# Editing a nanobody against a glutaredoxin domain-containing protein

Our target was a glutaredoxin domain-containing protein from seed plants.

Target sequence: MGSMFSSPQFSKEQMEAALTKAKQIVSSNPVVVFSKTYCGYCTRVKKLLSQLGATFKVIELDRESDGDEVQAALLEWTKQRTVPNVFIGGEHVGGCDSVLEKHQQGKLLPMLKDAAAIPNNPAKV

Starting nanobody, numbered sequentially along the chain: QVQLVESGGGLVQAGGSLRLSCVVSGSDISKYFVGWYRQAPGKQRELVAAIDPRDELDYVDSVKGRFTISKDNAKKTVYLQMNSLKPEDTADYFCNLQSESDGDYGVWGQGTQVTVSS

This is the structural model for those sequences.
Amino acid sequence: MGSMFSSPQFSKEQMEAALTKAKQIVSSNPVVVFSKTYCGYCTRVKKLLSQLGATFKVIELDRESDGDEVQAALLEWTKQRTVPNVFIGGEHVGGCDSVLEKHQQGKLLPMLKDAAAIPNNPAKV
Amino acid sequence: QVQLVESGGGLVQAGGSLRLSCVVSGSDISKYFVGWYRQAPGKQRELVAAIDPRDELDYVDSVKGRFTISKDNAKKTVYLQMNSLKPEDTADYFCNLQSESDGDYGVWGQGTQVTVSS
């Protein structure tokens, strides 16, 4: 028997469908958090976004029938396998450490405002 | 094989206290996100308290000021001190280890029941 090191876990059709779904979710929402319900770092990110008053869409991958496929598509697309996997304004931000770093640098709130994720933004744009 | 064993649950009157323990075998705990979760009948499991490898703490708002998570890395044990218990704290309590890299959703114990009577 040949090498059994790896085989694609999902068909090409499954991966393409999952990627299309992920991209549609990201393009349709100012902030997307791909998450799992047991994930403590996901909880930390959601709490920060809530505290800043942001509107965000959560996809709990462990509750989706295609969650494993979507996570695999996110890895292919973003090179990040882990949750939380965060997008703001359609752009990949990263995981919990990346979001917290942007917050500590004073960059997170402007990114959220530019993405229209925070209600009652000043009428300067 | 990593195993987590919770203990310290029981029946207690409102206003009372309990201390939960979670003993981990088959791994150290210093490099993990360690958390206590709870699940009430008919509800989904929720994070209650957590401590990460940098000793940063997380608590759900409803338990802040009443519950304290701690750990002893040498004893491979995680604790949850629960004070001022309320009937809404009634649930099965589970210990969990998670890695930051999260392709692996971690390891769970079997749980310990906490029942708070009014």

Every structure and outcome here was computed rather than measured.

## CDR1 and CDR3

Round one combined F33->N/D104->F, and the variant's predicted binding fell far below that of the starting design, our initial template. The binder's F33 had rested against the target's G40 and Y41, while D104 in CDR3 had no consistent partner. The variant could not be placed reliably on the target. A small polar asparagine may have been a poor substitute for the ring, but either edit could have been responsible.

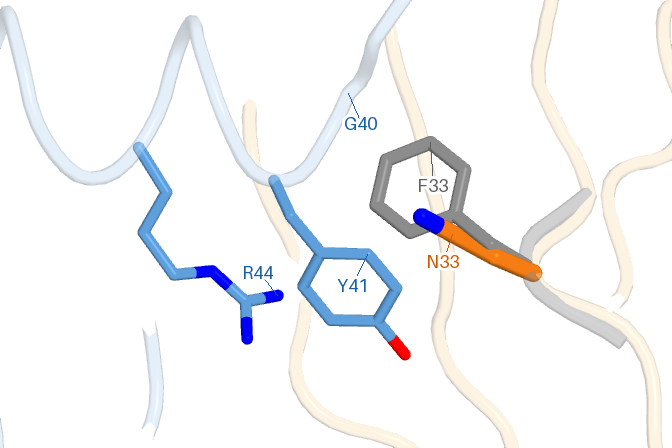
F33->N is overlaid on the template's pose, with the old side chain gray, the new one orange, and target G40, Y41 and R44 blue. In every panel, a dashed line is a polar contact in that particular model; the text counts only contacts that most of the models share.

With F33->L/Y105->F built in, the nanobody was predicted to be a looser partner. Leucine removed the ring facing target G40 and Y41, and phenylalanine took the hydroxyl off a side chain that lay against target Y38. Again no dependable pose emerged, so there were no new contacts to explain the loss.

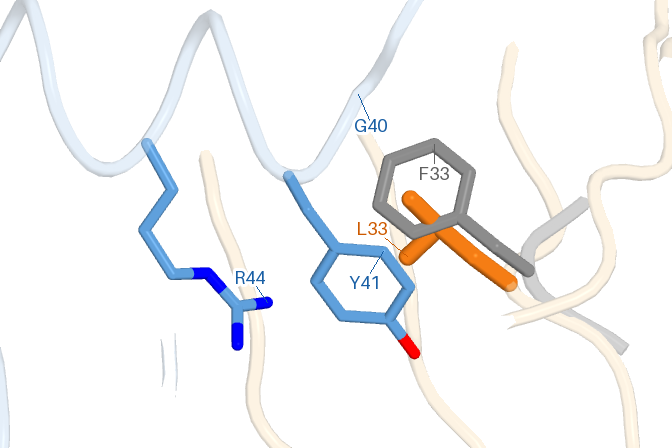
F33->L is shown beside target G40, Y41 and R44.

After G103->L, modelled affinity held about level. Neither glycine nor leucine kept a lasting contact with the target from this CDR3 position, so the added hydrophobic surface apparently had nothing to cover. The starting design remained the template.

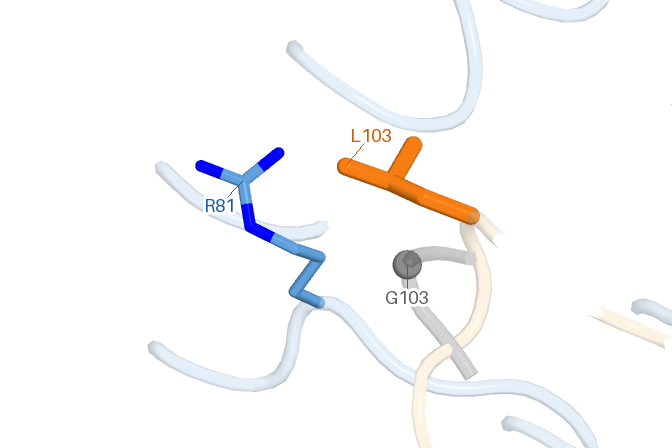
G103->L is shown with target R81.

Next came the binder carrying E100->F, which outperformed the template in predicted binding. The CDR3 glutamate had leaned on target Y41, with its negative charge near the target's equally negative D97. Phenylalanine kept the Y41 contact and reached target C39 too. Relief from repulsion and better nonpolar packing probably both helped, and this variant became the template.

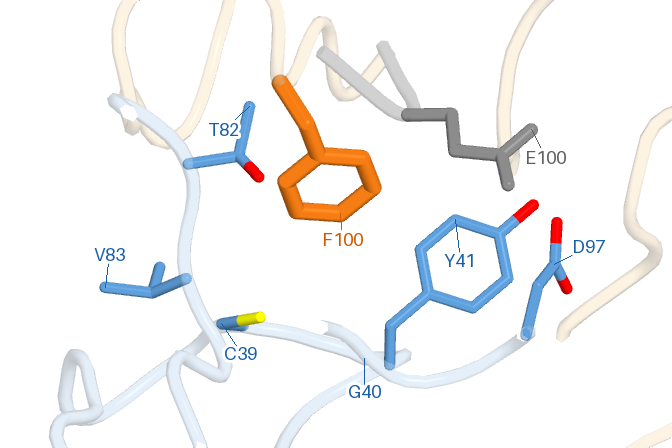
E100->F is shown among target C39, G40, Y41, T82, V83 and D97.

## Along the target from Y38 to R44

Swapped into that template, E56->V/G106->N boosted computed binding, and both edits were carried forward. In CDR2, valine traded a salt bridge with target R44 for packing against it, a reminder that arginine offers a hydrocarbon stem as well as a charge. In CDR3, asparagine met target Y38, where glycine had made no regular contact. The binder's F100 also gained target Y38 and V83, while its R45 left Y38. Neither edit could be credited alone.

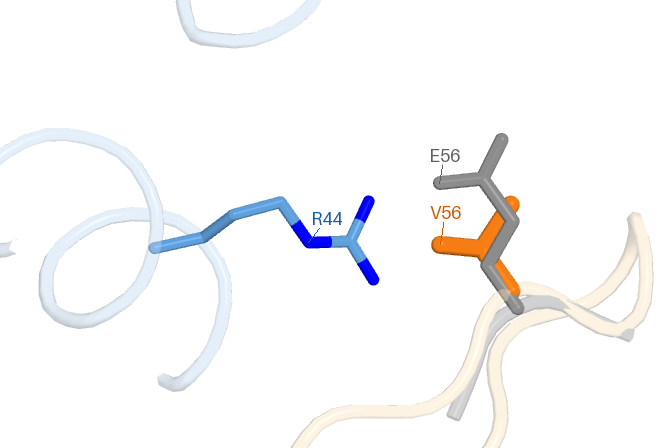
E56->V is shown next to target R44.

The F33->M/G103->F variant surpassed the template in predicted binding and replaced it. Methionine covered target G40 and Y41 as the ring had, and the new F103 only grazed target R81 and T82, much as glycine had grazed R81.

The clearer changes lay elsewhere. The binder's Y37 gained packing against target Y38, its F100 made a backbone hydrogen bond to target T82, and its D104 exchanged a salt bridge with target R81 for contact with target K36. The pair may have worked indirectly, by reseating CDR3.

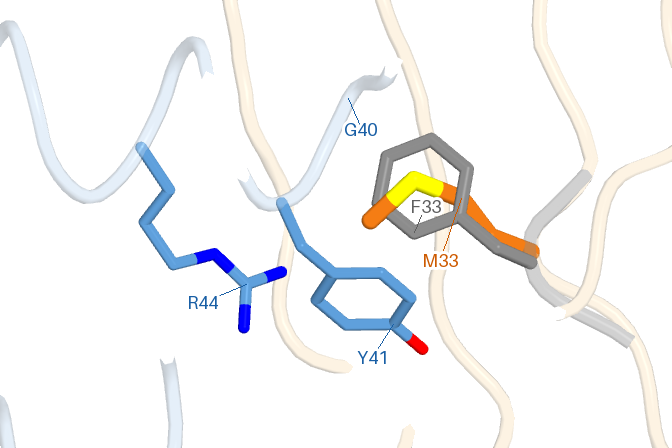
F33->M is shown with target G40, Y41 and R44.

Once Q98->Y/N106->L was introduced, the nanobody was expected to be a far looser partner. Its Q98 had touched target C39 and hydrogen-bonded to the backbone of Y38 and G40. Tyrosine lay against target Y38, C39 and Y41 but made neither bond, while leucine simply kept asparagine's contact with Y38. The binder's F100 lost target Y38 and C39, and its hydrogen bond to T82 gave way to packing. The bulky tyrosine plausibly disturbed its neighbour, although that edit was not isolated.

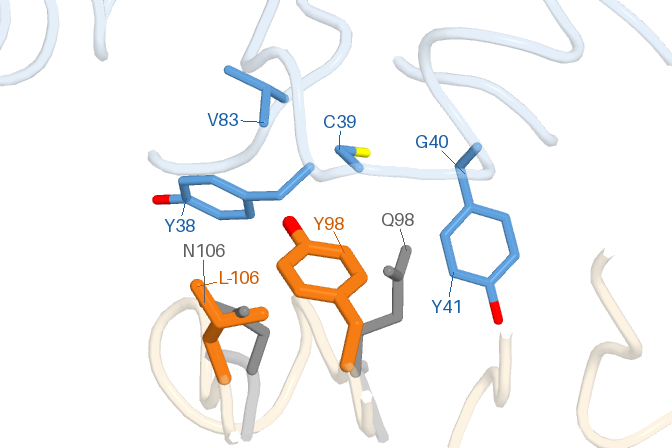
Q98->Y/N106->L is shown with target Y38, C39, G40, Y41 and V83.

## Around the target's K36, T82 and Y41

As a result of D104->S, predicted affinity dropped sharply. In this template, the binder's aspartate formed a salt bridge with target K36, nestled against K36 and T82, and hydrogen-bonded to Q71 and the backbone of V83. Serine, shorter and uncharged, sustained none of this. The binder's F100 also lost its hold on target Y38, C39 and T82. New contacts from binder F103 to target K36 and Y38, and from binder R45 to Y38, evidently did not compensate.

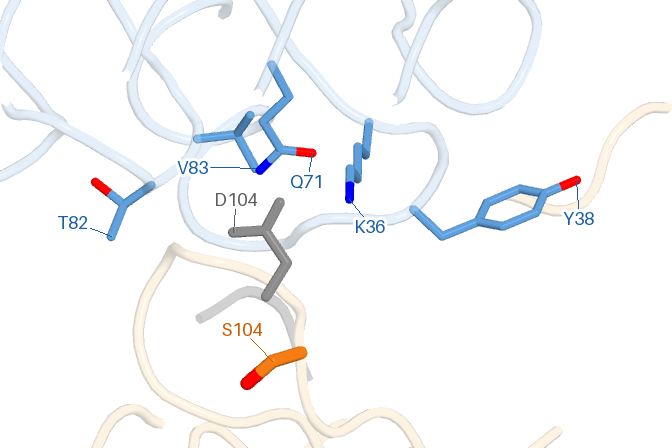
D104->S is shown among target K36, Y38, Q71, T82 and V83.

The binder carrying M33->L roughly matched the template in modelled binding, so methionine stayed. Leucine sat against the same target residues, G40 and Y41, and the binder's Q98 added packing against target Y38. Either nonpolar side chain seemed to serve. Leucine had also appeared in the unsuccessful second round, but on a different template and alongside another edit.

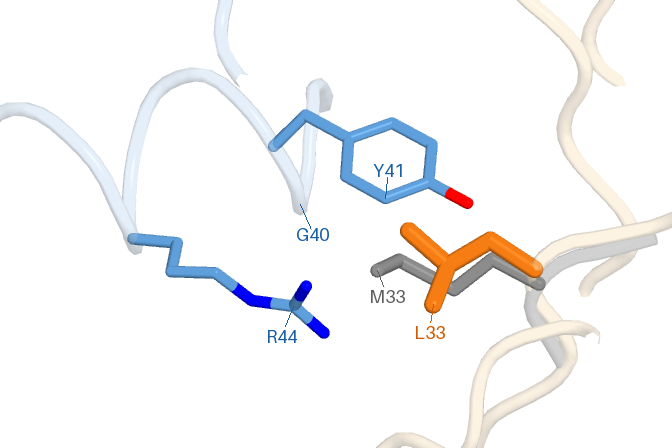
M33->L is shown beside target G40, Y41 and R44.

## CDR2 and CDR3

Placed in the template, D52->Y/F100->D severely impaired predicted binding. Aspartate at binder position 100 retained target Y41, lost Y38, C39, V83 and the bond to T82, and put negative charge back near D97. Tyrosine at binder position 52 contacted target G40, Y41 and R44 and hydrogen-bonded to the G40 backbone, but gave up a salt bridge with R44. The binder's D58 also switched from target R44 to K47, which lost its bridge to binder D61. Both sites probably contributed.

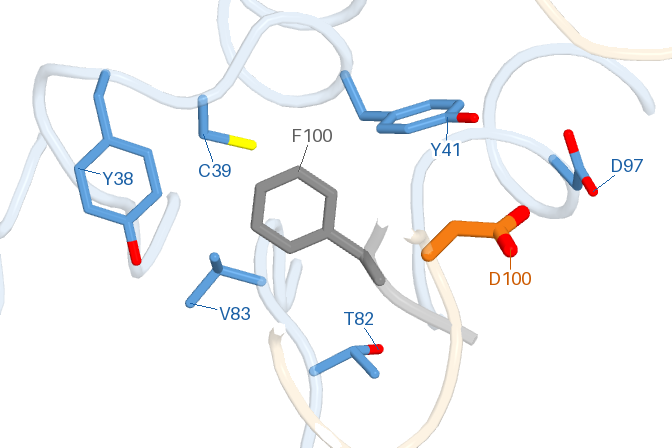
F100->D is shown with target Y38, C39, Y41, T82, V83 and D97.

The V56->S/Y59->G variant fell far short of the template in computed binding. In CDR2, V56 had lain against target R44, and the backbone of Y59 had hydrogen-bonded to target K47. Serine offers less nonpolar surface, and glycine may have made that backbone too flexible. With no trustworthy pose for the variant, both explanations remained conjecture.

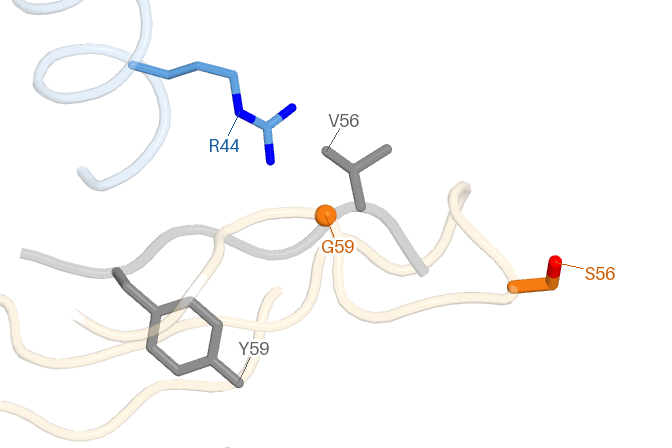
V56->S/Y59->G is overlaid on the template's pose, with target R44.

When the reversion F100->E was made alone, the nanobody was predicted to be a looser partner. Of phenylalanine's target partners, glutamate kept only Y41, and it again sat near target D97. The binder's D104 also lost target Q71, T82 and V83. Together with the D104->S round, this suggested that F100 and D104 helped hold each other in place.

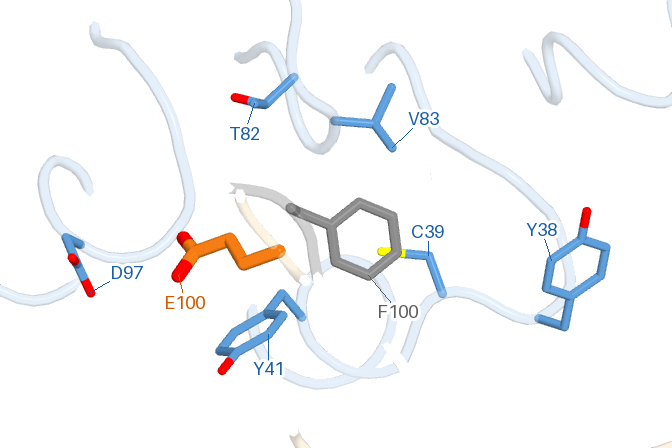
F100->E is shown among target Y38, C39, Y41, T82, V83 and D97.

Following R54->Y, modelled affinity decreased steeply. This CDR2 arginine had only brushed target D97, yet the tyrosine variant found no reliable placement. So faint a contact did not explain so large a loss, though the positive charge may have offered longer-range attraction to D97.

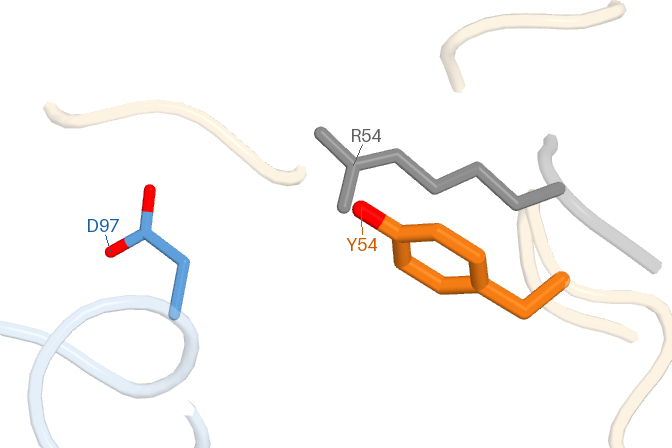
R54->Y is shown with target D97.

The binder carrying D104->I/Y105->F greatly underperformed the template in predicted binding. Isoleucine merely skimmed target K36 and could supply neither aspartate's salt bridge nor its hydrogen bonds. Phenylalanine lost tyrosine's marginal contact with target Y38, and the binder's F100 lost its bond to target T82. Given the earlier result with serine alone, position 104 was the likelier cause.

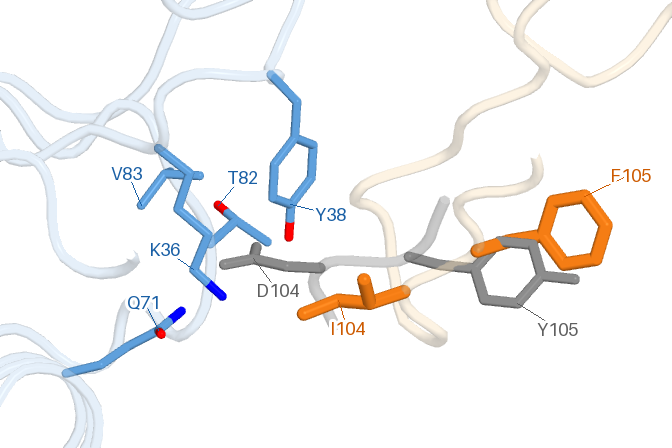
D104->I/Y105->F is shown with target K36, Y38, Q71, T82 and V83.

Swapped into the template, D58->E/N106->S weakened computed binding. The longer glutamate in CDR2 kept the salt bridge to target R44 and added one to K47, while serine in CDR3 still met target Y38. These contacts did not account for the decline.

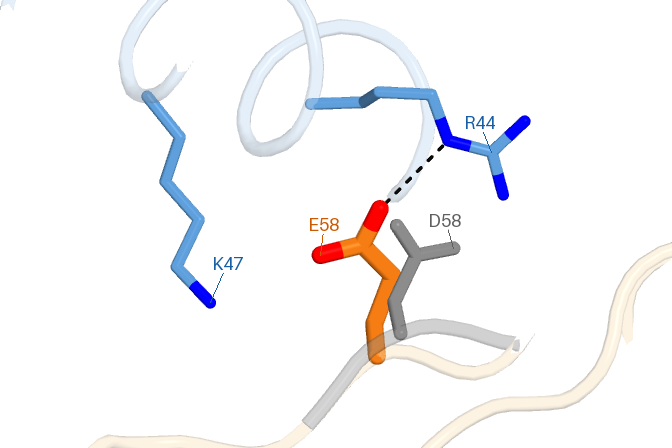
D58->E is shown with target R44 and K47.

## The whole interface

The best design was the template from round six, carrying F33->M/E56->V/E100->F/G103->F/G106->N. Its interface was modelled with confidence, and it was predicted to bind far better than the starting nanobody.

Final sequence: QVQLVESGGGLVQAGGSLRLSCVVSGSDISKYMVGWYRQAPGKQRELVAAIDPRDVLDYVDSVKGRFTISKDNAKKTVYLQMNSLKPEDTADYFCNLQSFSDFDYNVWGQGTQVTVSS

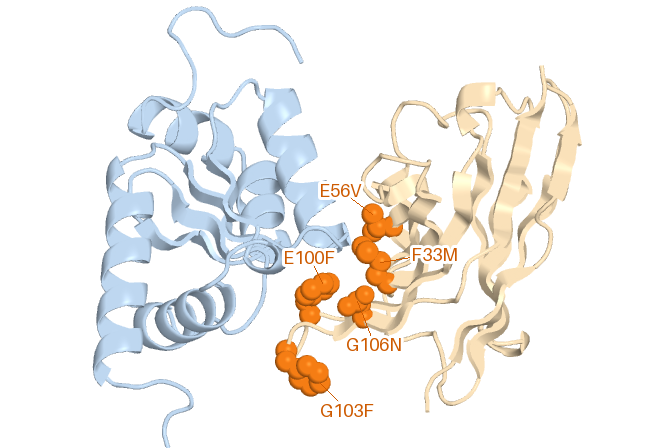
The whole final complex is shown with the target pale blue, the binder pale orange, and side chains that differ from the start as orange spheres.

In CDR3, the predictions favored phenylalanine at binder position 100, against target Y38, C39, Y41 and V83, and aspartate at 104, pairing with target K36 and hydrogen-bonding to Q71 and V83. The binder's Q98 supplied hydrogen bonds to the target backbone, while its Y37, N106 and W108 gathered around target Y38. In CDR1, position 33 suited a nonpolar side chain, methionine or leucine, over target G40 and Y41. The favored design met target R44 with D52, D58 and the nonpolar V56, and target K47 with D61 and the backbone of Y59.

The clearest things to avoid, by these predictions, were an acid at binder position 100 near target D97, loss of the aspartate at 104, and tyrosine in place of R54. Tyrosine at 52 or 98, asparagine at 33, and trimming 56 and 59 were also disfavored, although each was tried only as part of a pair of edits.